# Fitting a minibinder to the strand edges and side chains of MinC

An exposed protein surface can ask for several kinds of chemistry at once. Strand edges need backbone hydrogen-bond partners, hydrophobic side chains need cover, and charged groups need either water or an opposite charge. A 70-residue minibinder faced all of these demands on the probable septum site-determining protein MinC from Negativicutes.

Target sequence: MNEVVFKGSRSGLKMILTNTIDFATNENLIRQKLDASFKFFEKGTVIHLDADWLSELQKEKLEKLFDEYGLILQNAENDDSAENHATADNANSDSADNGMKMPLKTTVINQTIRNGQEVISDGSVVINGNVNPGATVIAAGNIDIHGACRGIVHAGAFGNIKATVSASYLIPMQIRIADMVARAPDKCMSKEDAPYPEKAYVSDGQIILEQLTGRR

Starting binder: SYDDYPDEFDLEPVLAVLESLPDYESKLLPPMRRGRKSYLGAEARNKDGKILDLFFYFPKGEMEVEIREQ

In silico complex, binder last:
Amino acid sequence: MNEVVFKGSRSGLKMILTNTIDFATNENLIRQKLDASFKFFEKGTVIHLDADWLSELQKEKLEKLFDEYGLILQNAENDDSAENHATADNANSDSADNGMKMPLKTTVINQTIRNGQEVISDGSVVINGNVNPGATVIAAGNIDIHGACRGIVHAGAFGNIKATVSASYLIPMQIRIADMVARAPDKCMSKEDAPYPEKAYVSDGQIILEQLTGRR
Amino acid sequence: SYDDYPDEFDLEPVLAVLESLPDYESKLLPPMRRGRKSYLGAEARNKDGKILDLFFYFPKGEMEVEIREQ
């Protein structure tokens, strides 16, 4: 009875368990699965677990088990439903105005970035033009392209996972937001595949390309 | 348009493909999603520095894989 499987979903990667076997057996099956498969996941990969029948203690044991393999277990999409608006680490720093509260400077470039060109900014970047294949844009903040993005873009380059990339046609060779990298094959990255302006952002361990409202 | 991509797909065939490349160290990349389409990739690297990009598709729930050498 193979009751532990991995799936991809709208929430990202997840592991499926059954509630018809006891926890100790499930834990052993999970360990066997992780032994066989952990090498295929980057360290820090988020795996979601949909097992709301487990007790909080059981969930904590599984979180520790995943940590042994360098993975992050996250229970259900609403497990952060909470009263946790400030972290204890912020209290230790004594700073209410840590850097991400301040707006980053925005650099506006009014031309297309061409093959072999590289834009690097300590803030956000607005490009009134295209980013062609072979071009690279790296920004500490957001990247907003008023044109076709066909190159390599890296937003949040200093670790801001909340940074975004937007474009009139978001069809990049590669997107990176903070440390998360995604690529798709060229045949899936044409203007027909992205008929509307889109924004890319990180959610639950994956990069989401979402249509911008209001047809910019 | 591939509007028939599933909301959820099995990852087991993907892991099986990665296991079928014993001379490579392979890793999944974070998934990328556009609407109902899901793009899942992997990078495989052997000891000689050869790199393969793998792209996984799930039309109608069945996995297809494309392999591209860098």
């Amino acid at each position: 009875m193979n009751e532990v499987v991995f799936k991809g979903s709208r929430s990202g990667l997840k592991m499926i368990l059954t509630n018809t076997i006891d926890f100790a057996t499930n834990e052993n099956l999970i360990r066997q699965k992780l032994d066989a498969s952990f090498k295929f996941f980057e360290k820090g990969t988020v795996i979601h677990l949909d097992a709301d029948w487990l007790s909080e203690l059981q969930k904590e044991k599984l979180e520790k088990l995943f940590d042994e393999y360098g993975l992050i277990l996250q229970n259900a999409e609403n497990d952060d439903s909470a009263e946790n608006h400030a972290t204890a680490d912020n209290a230790n720093s004594d700073s209410a105005d840590n850097g991400m509260k301040m707006p980053l400077k925005t650099t506006v470039i009014n031309q297309t970035i061409r093959n072999g060109q590289e834009v690097i900014s300590d803030g956000s970047v607005v490009i009134n033009g295209n980013v062609n294949p072979g071009a690279t844009v790296i920004a500490a903040g957001n990247i907003d392209i008023h044109g076709a993005c066909r190159g390599i873009v890296h937003a949040g380059a200093f670790g801001n996972i909340k940074a975004t990339v937007s474009a009139s046609y978001l069809i990049p060779m590669q997107i990176r937001i903070a440390d998360m990298v995604a690529r798709a094959p060229d045949k899936c990255m044409s203007k027909e595949d992205a008929p509307y302006p889109e924004k890319a952002y990180v959610s639950d361990g994956q990069i989401i390309l979402e249509q911008l409202t209001g047809r910019r | 348009s591939y509007d028939d991509y599933p909301d959820e797909f099995d990852l087991e065939p993907v892991l099986a493909v990665l296991e079928s490349l014993p001379d490579y160290e392979s890793k999944l990349l974070p998934p990328m999603r556009r609407g109902r389409k899901s793009y899942l990739g992997a990078e495989a690297r052997n000891k000689d520095g050869k790199i393969l990009d793998l792209f996984f598709y799930f039309p109608k729930g069945e996995m297809e894989v494309e392999i591209r050498e860098q």

Every structure and every effect on binding described here was computed, with nothing measured in the lab. Each variant was made from the baseline, meaning the best design up to that point, and mutations always refer to the binder.

## The paired strands

The first variant combined Asp7Gln and Phe9Ala. Asp7 had formed a salt bridge and a backbone hydrogen bond with target Arg10, while Phe9 lay against target Gly8 and paired with its backbone. The variant came out far behind in the prediction, and no reliable binding arrangement emerged. Removing a charge pair and an aromatic ring together may have loosened this strand.

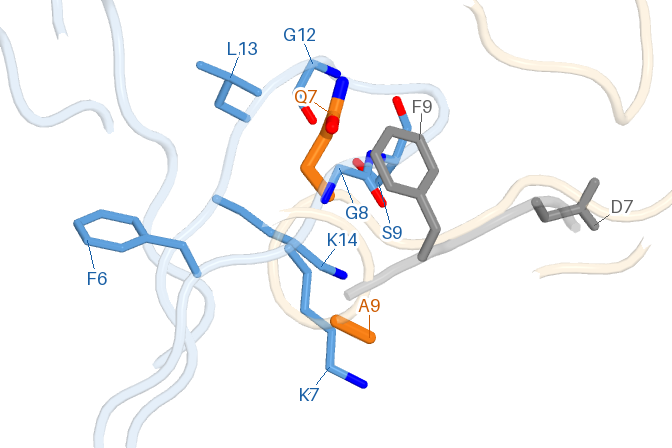
Asp7Gln and Phe9Ala on the earlier pose near target Lys7, Gly8 and Ser9, with old side chains gray, new ones orange and target residues blue. Each close-up shows one of several predicted models, with close polar atoms joined by dashes; the text goes by what most predictions agree on, which may be fewer bonds.

Leu28Ile, Pro30Ile, Pro31His and Arg34Leu came next. Leu28 had touched target Phe41, Pro30 target Met180, and Pro31 target Leu13, Gln206 and Ile207, while Arg34 formed a salt bridge with target Glu198. Predicted binding hardly moved, and the baseline stayed. Ile28 kept the old contacts, Ile30 moved to target Gln206, and His31 largely disengaged. Leu34 rested on target Pro172, Met189 and Leu209, perhaps offsetting the lost charge pair with hydrophobic contact.

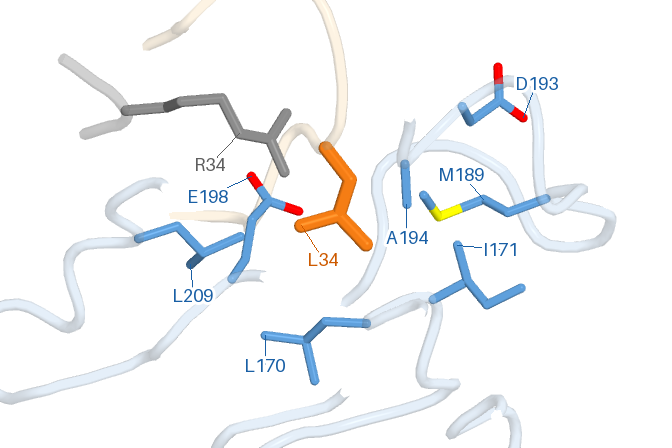
Arg34Leu near target Met189, Glu198 and Leu209, with the old binder overlaid on the new pose.

## The helix and the sheet beside it

Glu19Ser shortened a helix residue that leaned on target Phe40. The prediction was essentially unchanged. Serine only grazed the ring, suggesting that the glutamate's contact had contributed little.

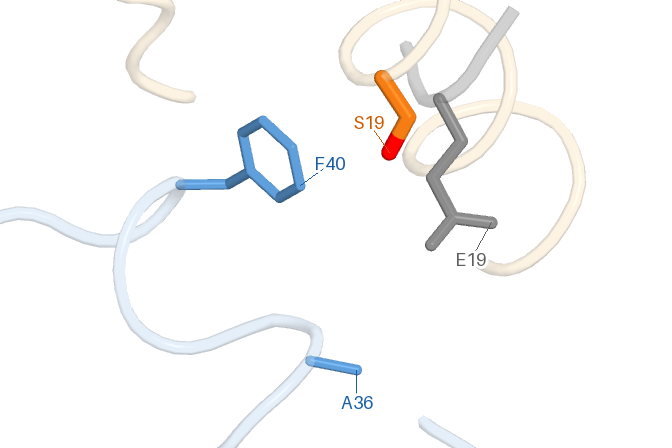
Glu19Ser beside target Ala36 and Phe40.

Leu18Lys was paired with Arg33Glu. Leu18, in the helix, had also covered target Phe40. Arg33, in the third strand, had lain against target Arg10 and Ile208 and paired with the backbone of target Ile207 and Leu209. This was a much poorer predicted binder. The binder shifted, and although Lys18 still reached Phe40, Glu33 had no lasting contact. A negative charge near Arg10 looks attractive, but the lost strand pairing probably mattered more, whichever mutation caused it.

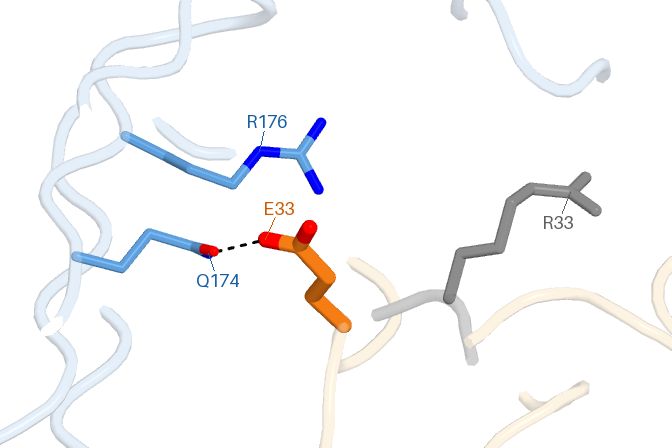
Arg33Glu with target Gln174 and Arg176, the old binder overlaid on the new pose.

Another variant carried Phe9Tyr, Leu15His, Phe55Leu and Arg68Tyr. On the target, Phe9 had touched Gly8, Leu15 had met Phe6 and Phe40, Phe55 had covered Arg183 through Pro185, and Arg68 had paired with Asp186. The design fell far behind in the prediction and could not be placed with confidence. A polar histidine among aromatic rings is one possible cause, but the mutations cannot be separated here.

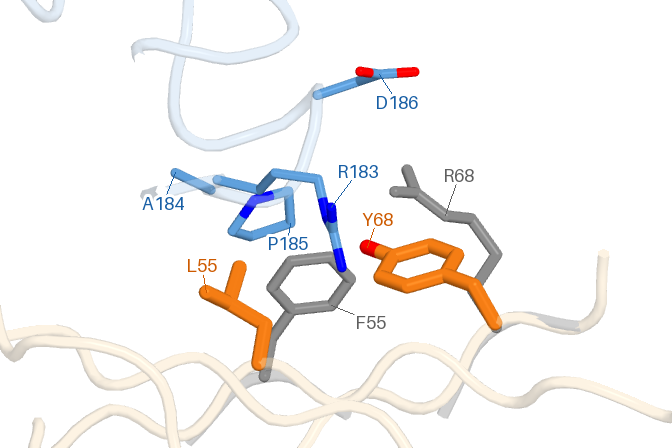
Phe55Leu and Arg68Tyr on the earlier pose, near target Arg183 through Asp186.

Glu8Met, Asp10Phe, Leu11Phe and Asp53Asn were tried together. Glu8 had formed salt bridges with target Lys7 and Lys14, as had Asp53 with target Arg183. Asp10 made only marginal contact, and Leu11 sat against target Phe6, Lys7 and Phe41. The result was a far poorer predicted binder. Met8 and Phe10 rested on Lys7 and Phe11 reached target Leu13, but those salt bridges were gone. Hydrophobic contact apparently made a poor substitute for charge pairing on these basic patches.

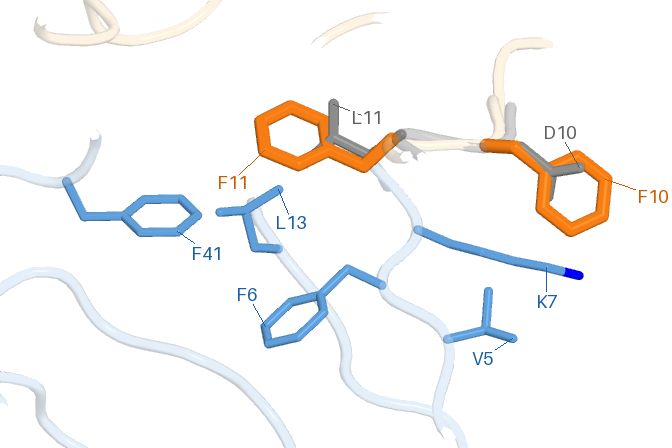
Asp10Phe and Leu11Phe among target Phe6, Lys7, Leu13 and Phe41.

Glu12Leu and Leu29Asn altered the helix and a loop. Glu12 had touched target Val5, hydrogen-bonded to the backbone of target Phe6 and paired with target Lys33. Leu29 merely brushed target Val181 and Arg183. The variant finished about level in the prediction and was not kept. Both new side chains made only slight contact, so Glu12's interactions seemed dispensable.

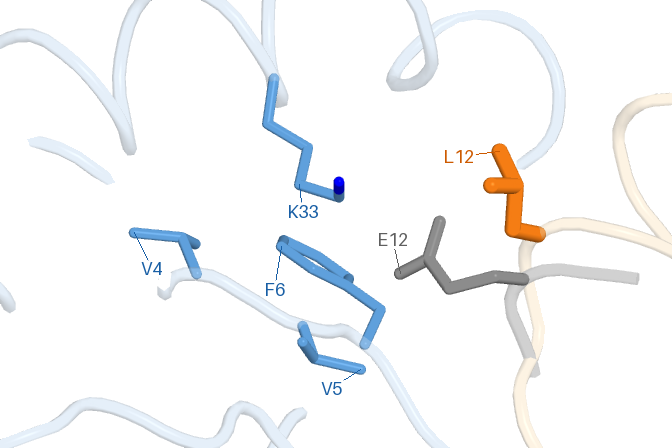
Glu12Leu near target Val5, Phe6 and Lys33.

Phe9Asn, Leu11Glu, Leu18Gln and Asp53Asn followed. The first three sites had covered target Gly8, Phe6 and Phe40 respectively, and Asp53 had paired with target Arg183. This design came out far behind in the prediction, without a dependable model of the complex. Polar groups are costly to bury against aromatic rings, which plausibly compounded the removal of the acid.

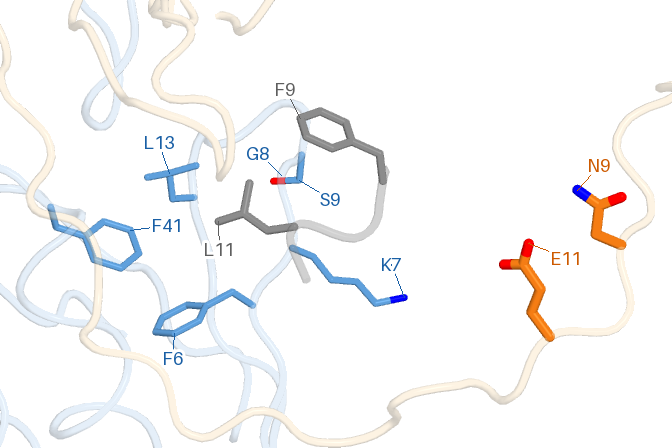
Phe9Asn and Leu11Glu on the earlier pose, near target Phe6, Gly8 and Phe41.

Leu15Phe arrived with Gly41Ser. Leu15 had contacted target Phe6 and Phe40, while Gly41, in the fifth strand, had no consistent partner. The pair came out ahead in the prediction and became the baseline. Phe15 kept the leucine's partners and added target Ser37 and Phe41, and Ser41 lightly touched target Arg183. The larger ring probably filled the aromatic cluster more completely, although neither mutation was tested alone.

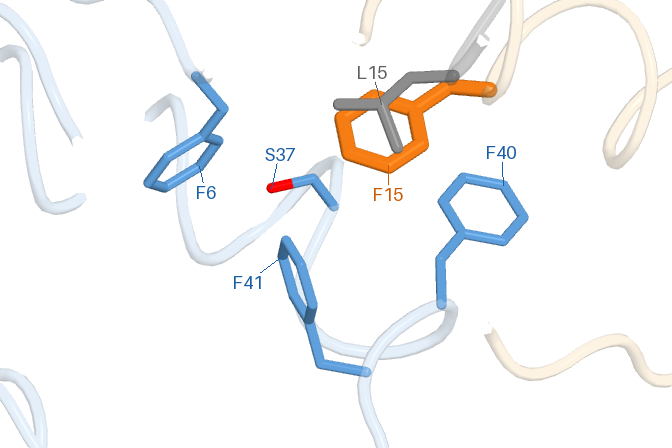
Leu15Phe among target Phe6, Ser37, Phe40 and Phe41.

## The chain ends and the target's arginines

Tyr2Gly and Arg36Ala trimmed two loop residues. Tyr2 had no regular contact, and Arg36 lay against the similarly charged target Arg10. Predicted binding stayed about the same. Neither replacement engaged the target, so any relief from repulsion may have been small or cancelled by the lost packing.

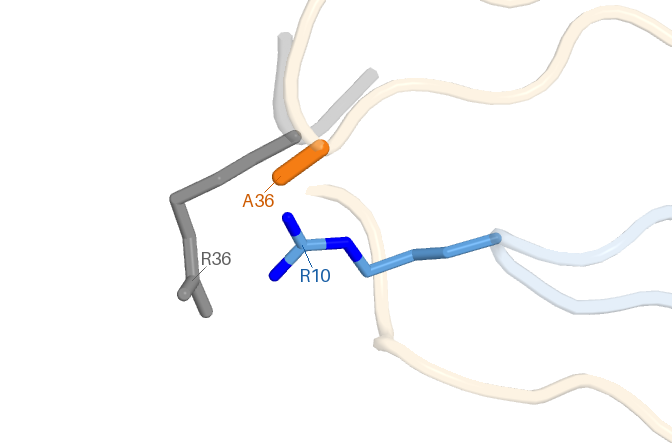
Arg36Ala beside target Arg10.

Gln70Asp changed the binder's C-terminal residue, which had skimmed target Arg183. It made no real difference to the prediction. The aspartate formed no lasting salt bridge, perhaps because a chain end is too mobile to hold a charge in place.

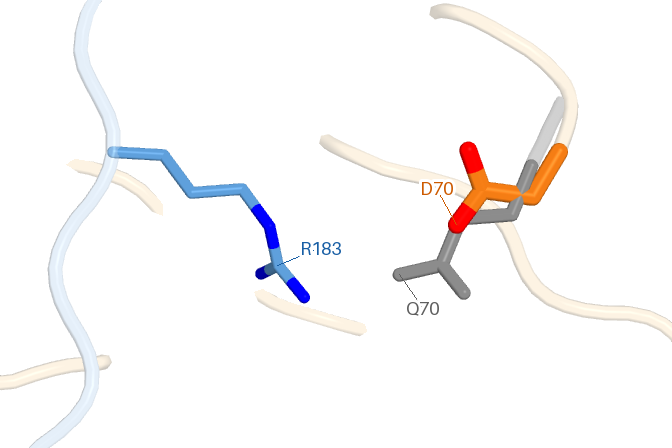
Gln70Asp with target Arg183.

Lys27Leu, Arg33Phe, Asp53Glu and Gln70Tyr made up the next variant. Lys27 had contacted target Lys39 and Glu42, Arg33 lay along target Arg10 and Ile207 through Leu209, and Asp53 paired with the target Arg183 that Gln70 brushed. The prediction was roughly a tie, leaving the baseline in place. Leu27 rested on target Phe41 and Glu42, and Tyr70 stayed free. Phe33 preserved the strand pairing and Glu53 the salt bridge, suggesting that these interactions mattered more than the exact side chains.

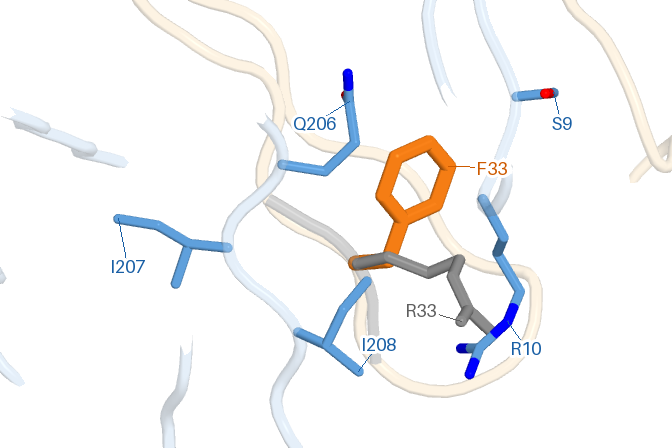
Arg33Phe near target Ser9, Arg10, Gln206 and Ile208.

## The first strand and the central loop

Phe9Tyr was then made alone, adding a hydroxyl to the ring over target Gly8. It gave a better predicted binder and was carried forward. Tyr9 had the same packing and backbone pairing, so its contacts did not explain the gain. The earlier variant containing this mutation had probably suffered from its other changes.

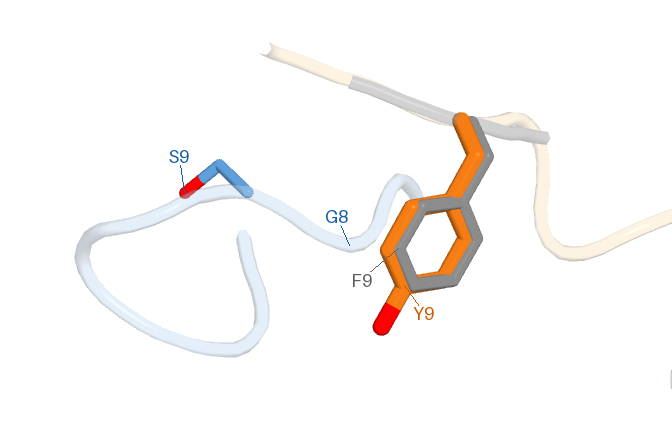
Phe9Tyr against target Gly8 and Ser9.

Ser26Gly, Pro30Trp, Lys60Asn and Glu62Lys were introduced together. Ser26 had grazed target Lys39 and Phe40, Pro30 had touched target Met180 from the central loop, and the other two had no stable contacts. The variant came out ahead in the prediction, and all four mutations entered the baseline. Trp30 spread across target Glu42, Thr45, Met180, Val181 and Gly205, and formed a backbone hydrogen bond with Val181. Tryptophan offers a broad ring and the backbone NH that proline lacks. That is a plausible explanation, since the other sites gained no contacts, but the improvement belongs to the set.

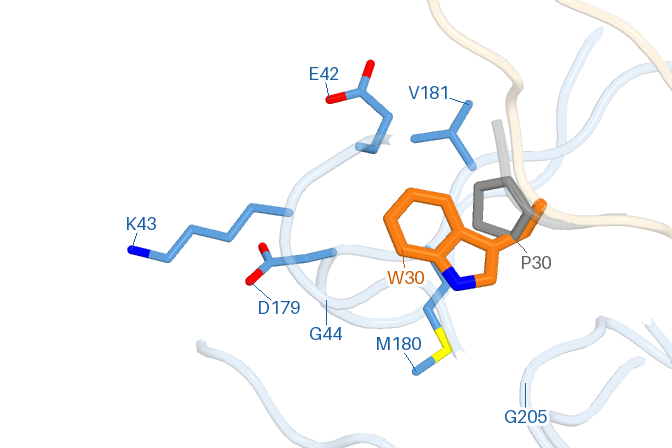
Pro30Trp among target Glu42, Met180, Val181 and Gly205.

## The charge pairs and the surface around target Arg183

Glu12Asn, Arg34Gln, Glu43Met and Arg68Gln neutralized residues that had formed salt bridges with target Lys33, Glu198, Arg183 and Asp186, respectively. The prediction put this variant far behind. Asn12 still hydrogen-bonded to Lys33, but the other three lost contact, the binder shifted, and Trp30 left target Glu42 and Thr45. Because earlier variants had tolerated leucine at position 12 or 34, the damage may have been cumulative or centred on positions 43 and 68.

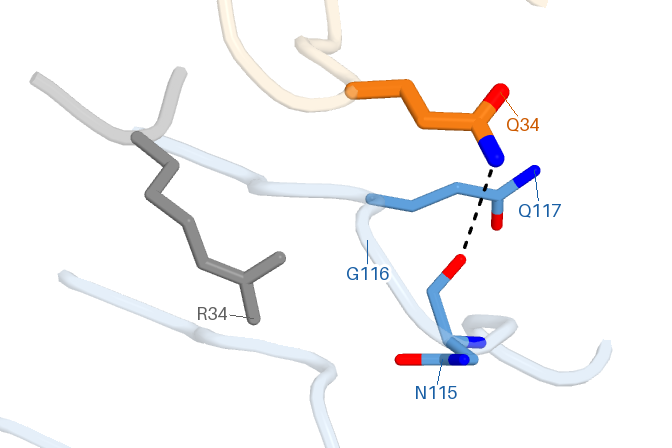
Arg34Gln with target Asn115, Gly116 and Gln117, the old binder overlaid on the new pose.

Leu29Phe enlarged a loop residue that by now rested on target Val181 and Arg183. It was a poorer predicted binder. Phe29 kept both partners, but binder Lys27, Trp30 and Met32 lost contact with target Phe40, Glu42 and Ile207, respectively. The ring may have nudged its neighbours out of position.

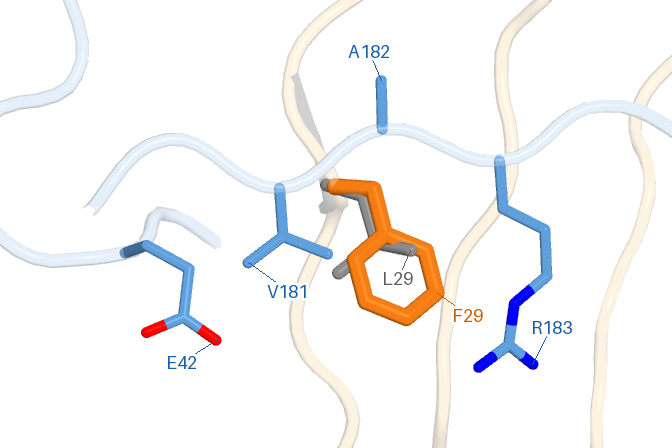
Leu29Phe near target Glu42, Val181 and Arg183.

## Along the helix

Glu19Gln was combined with Arg36Trp. In this baseline Glu19 paired with target Lys39 and touched target Phe40, while Arg36 sat near target Arg10. The variant drew level in the prediction and was set aside. Gln19 replaced the salt bridge with a hydrogen bond, and Trp36 lay against Arg10 and gained a backbone hydrogen bond to it. Both positions appeared permissive, as they had with serine and alanine.

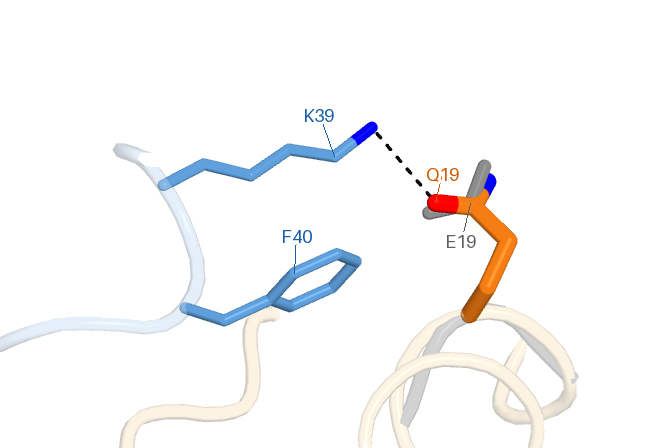
Glu19Gln beside target Lys39 and Phe40.

Leu11Arg changed the start of the helix, where leucine contacted target Phe6 and Lys7. It came out behind in the prediction. Arg11 kept these contacts and reached target Leu13, but binder Asp10 lost its salt bridge to Lys7. A positive charge probably suited this partly hydrophobic, lysine-flanked spot poorly.

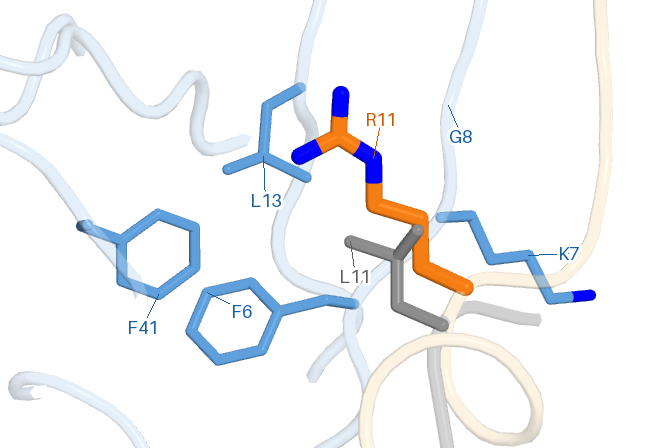
Leu11Arg among target Phe6, Lys7, Leu13 and Phe41.

## The whole interface

The best design carried Phe9Tyr, Leu15Phe, Ser26Gly, Pro30Trp, Gly41Ser, Lys60Asn and Glu62Lys. It was a far better predicted binder than the starting design, and its interface was modelled with confidence.

Final binder: SYDDYPDEYDLEPVFAVLESLPDYEGKLLWPMRRGRKSYLSAEARNKDGKILDLFFYFPNGKMEVEIREQ

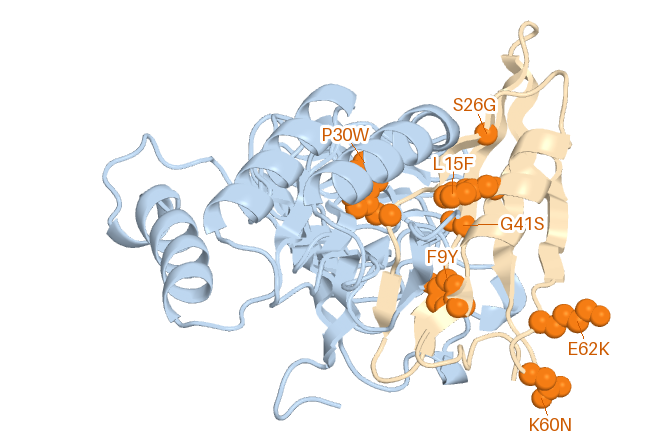
The final complex, with the target pale blue, the binder pale orange and side chains that differ from the start as orange spheres.

The predictions favored a binder that paired its backbone with the target's, through binder positions 9, 11, 28, 30, 31 and 33, and placed aromatic rings selectively. Tyrosine at 9, over target Gly8, was the only gain shown in isolation. Phenylalanine at 15, in the target's aromatic cluster, and tryptophan at 30, spanning target Glu42 and Met180, each arrived with other mutations. Leucine remained the preferred residue at 11 and 29.

Around that core, the predictions favored keeping complementary charges: acids at binder positions 7, 8 and 10 facing target Arg10, Lys14 and Lys7, acids at 43 and 53 facing target Arg183, and arginine at 68 facing target Asp186. That evidence came mostly from combined mutations. Binder positions 19, 36 and 70 accepted quite different side chains. The changes to avoid, according to the predictions, were polar or charged residues on the helix's hydrophobic face at 11, 15 and 18, a bulky ring at 29, and the removal of several salt bridges at once.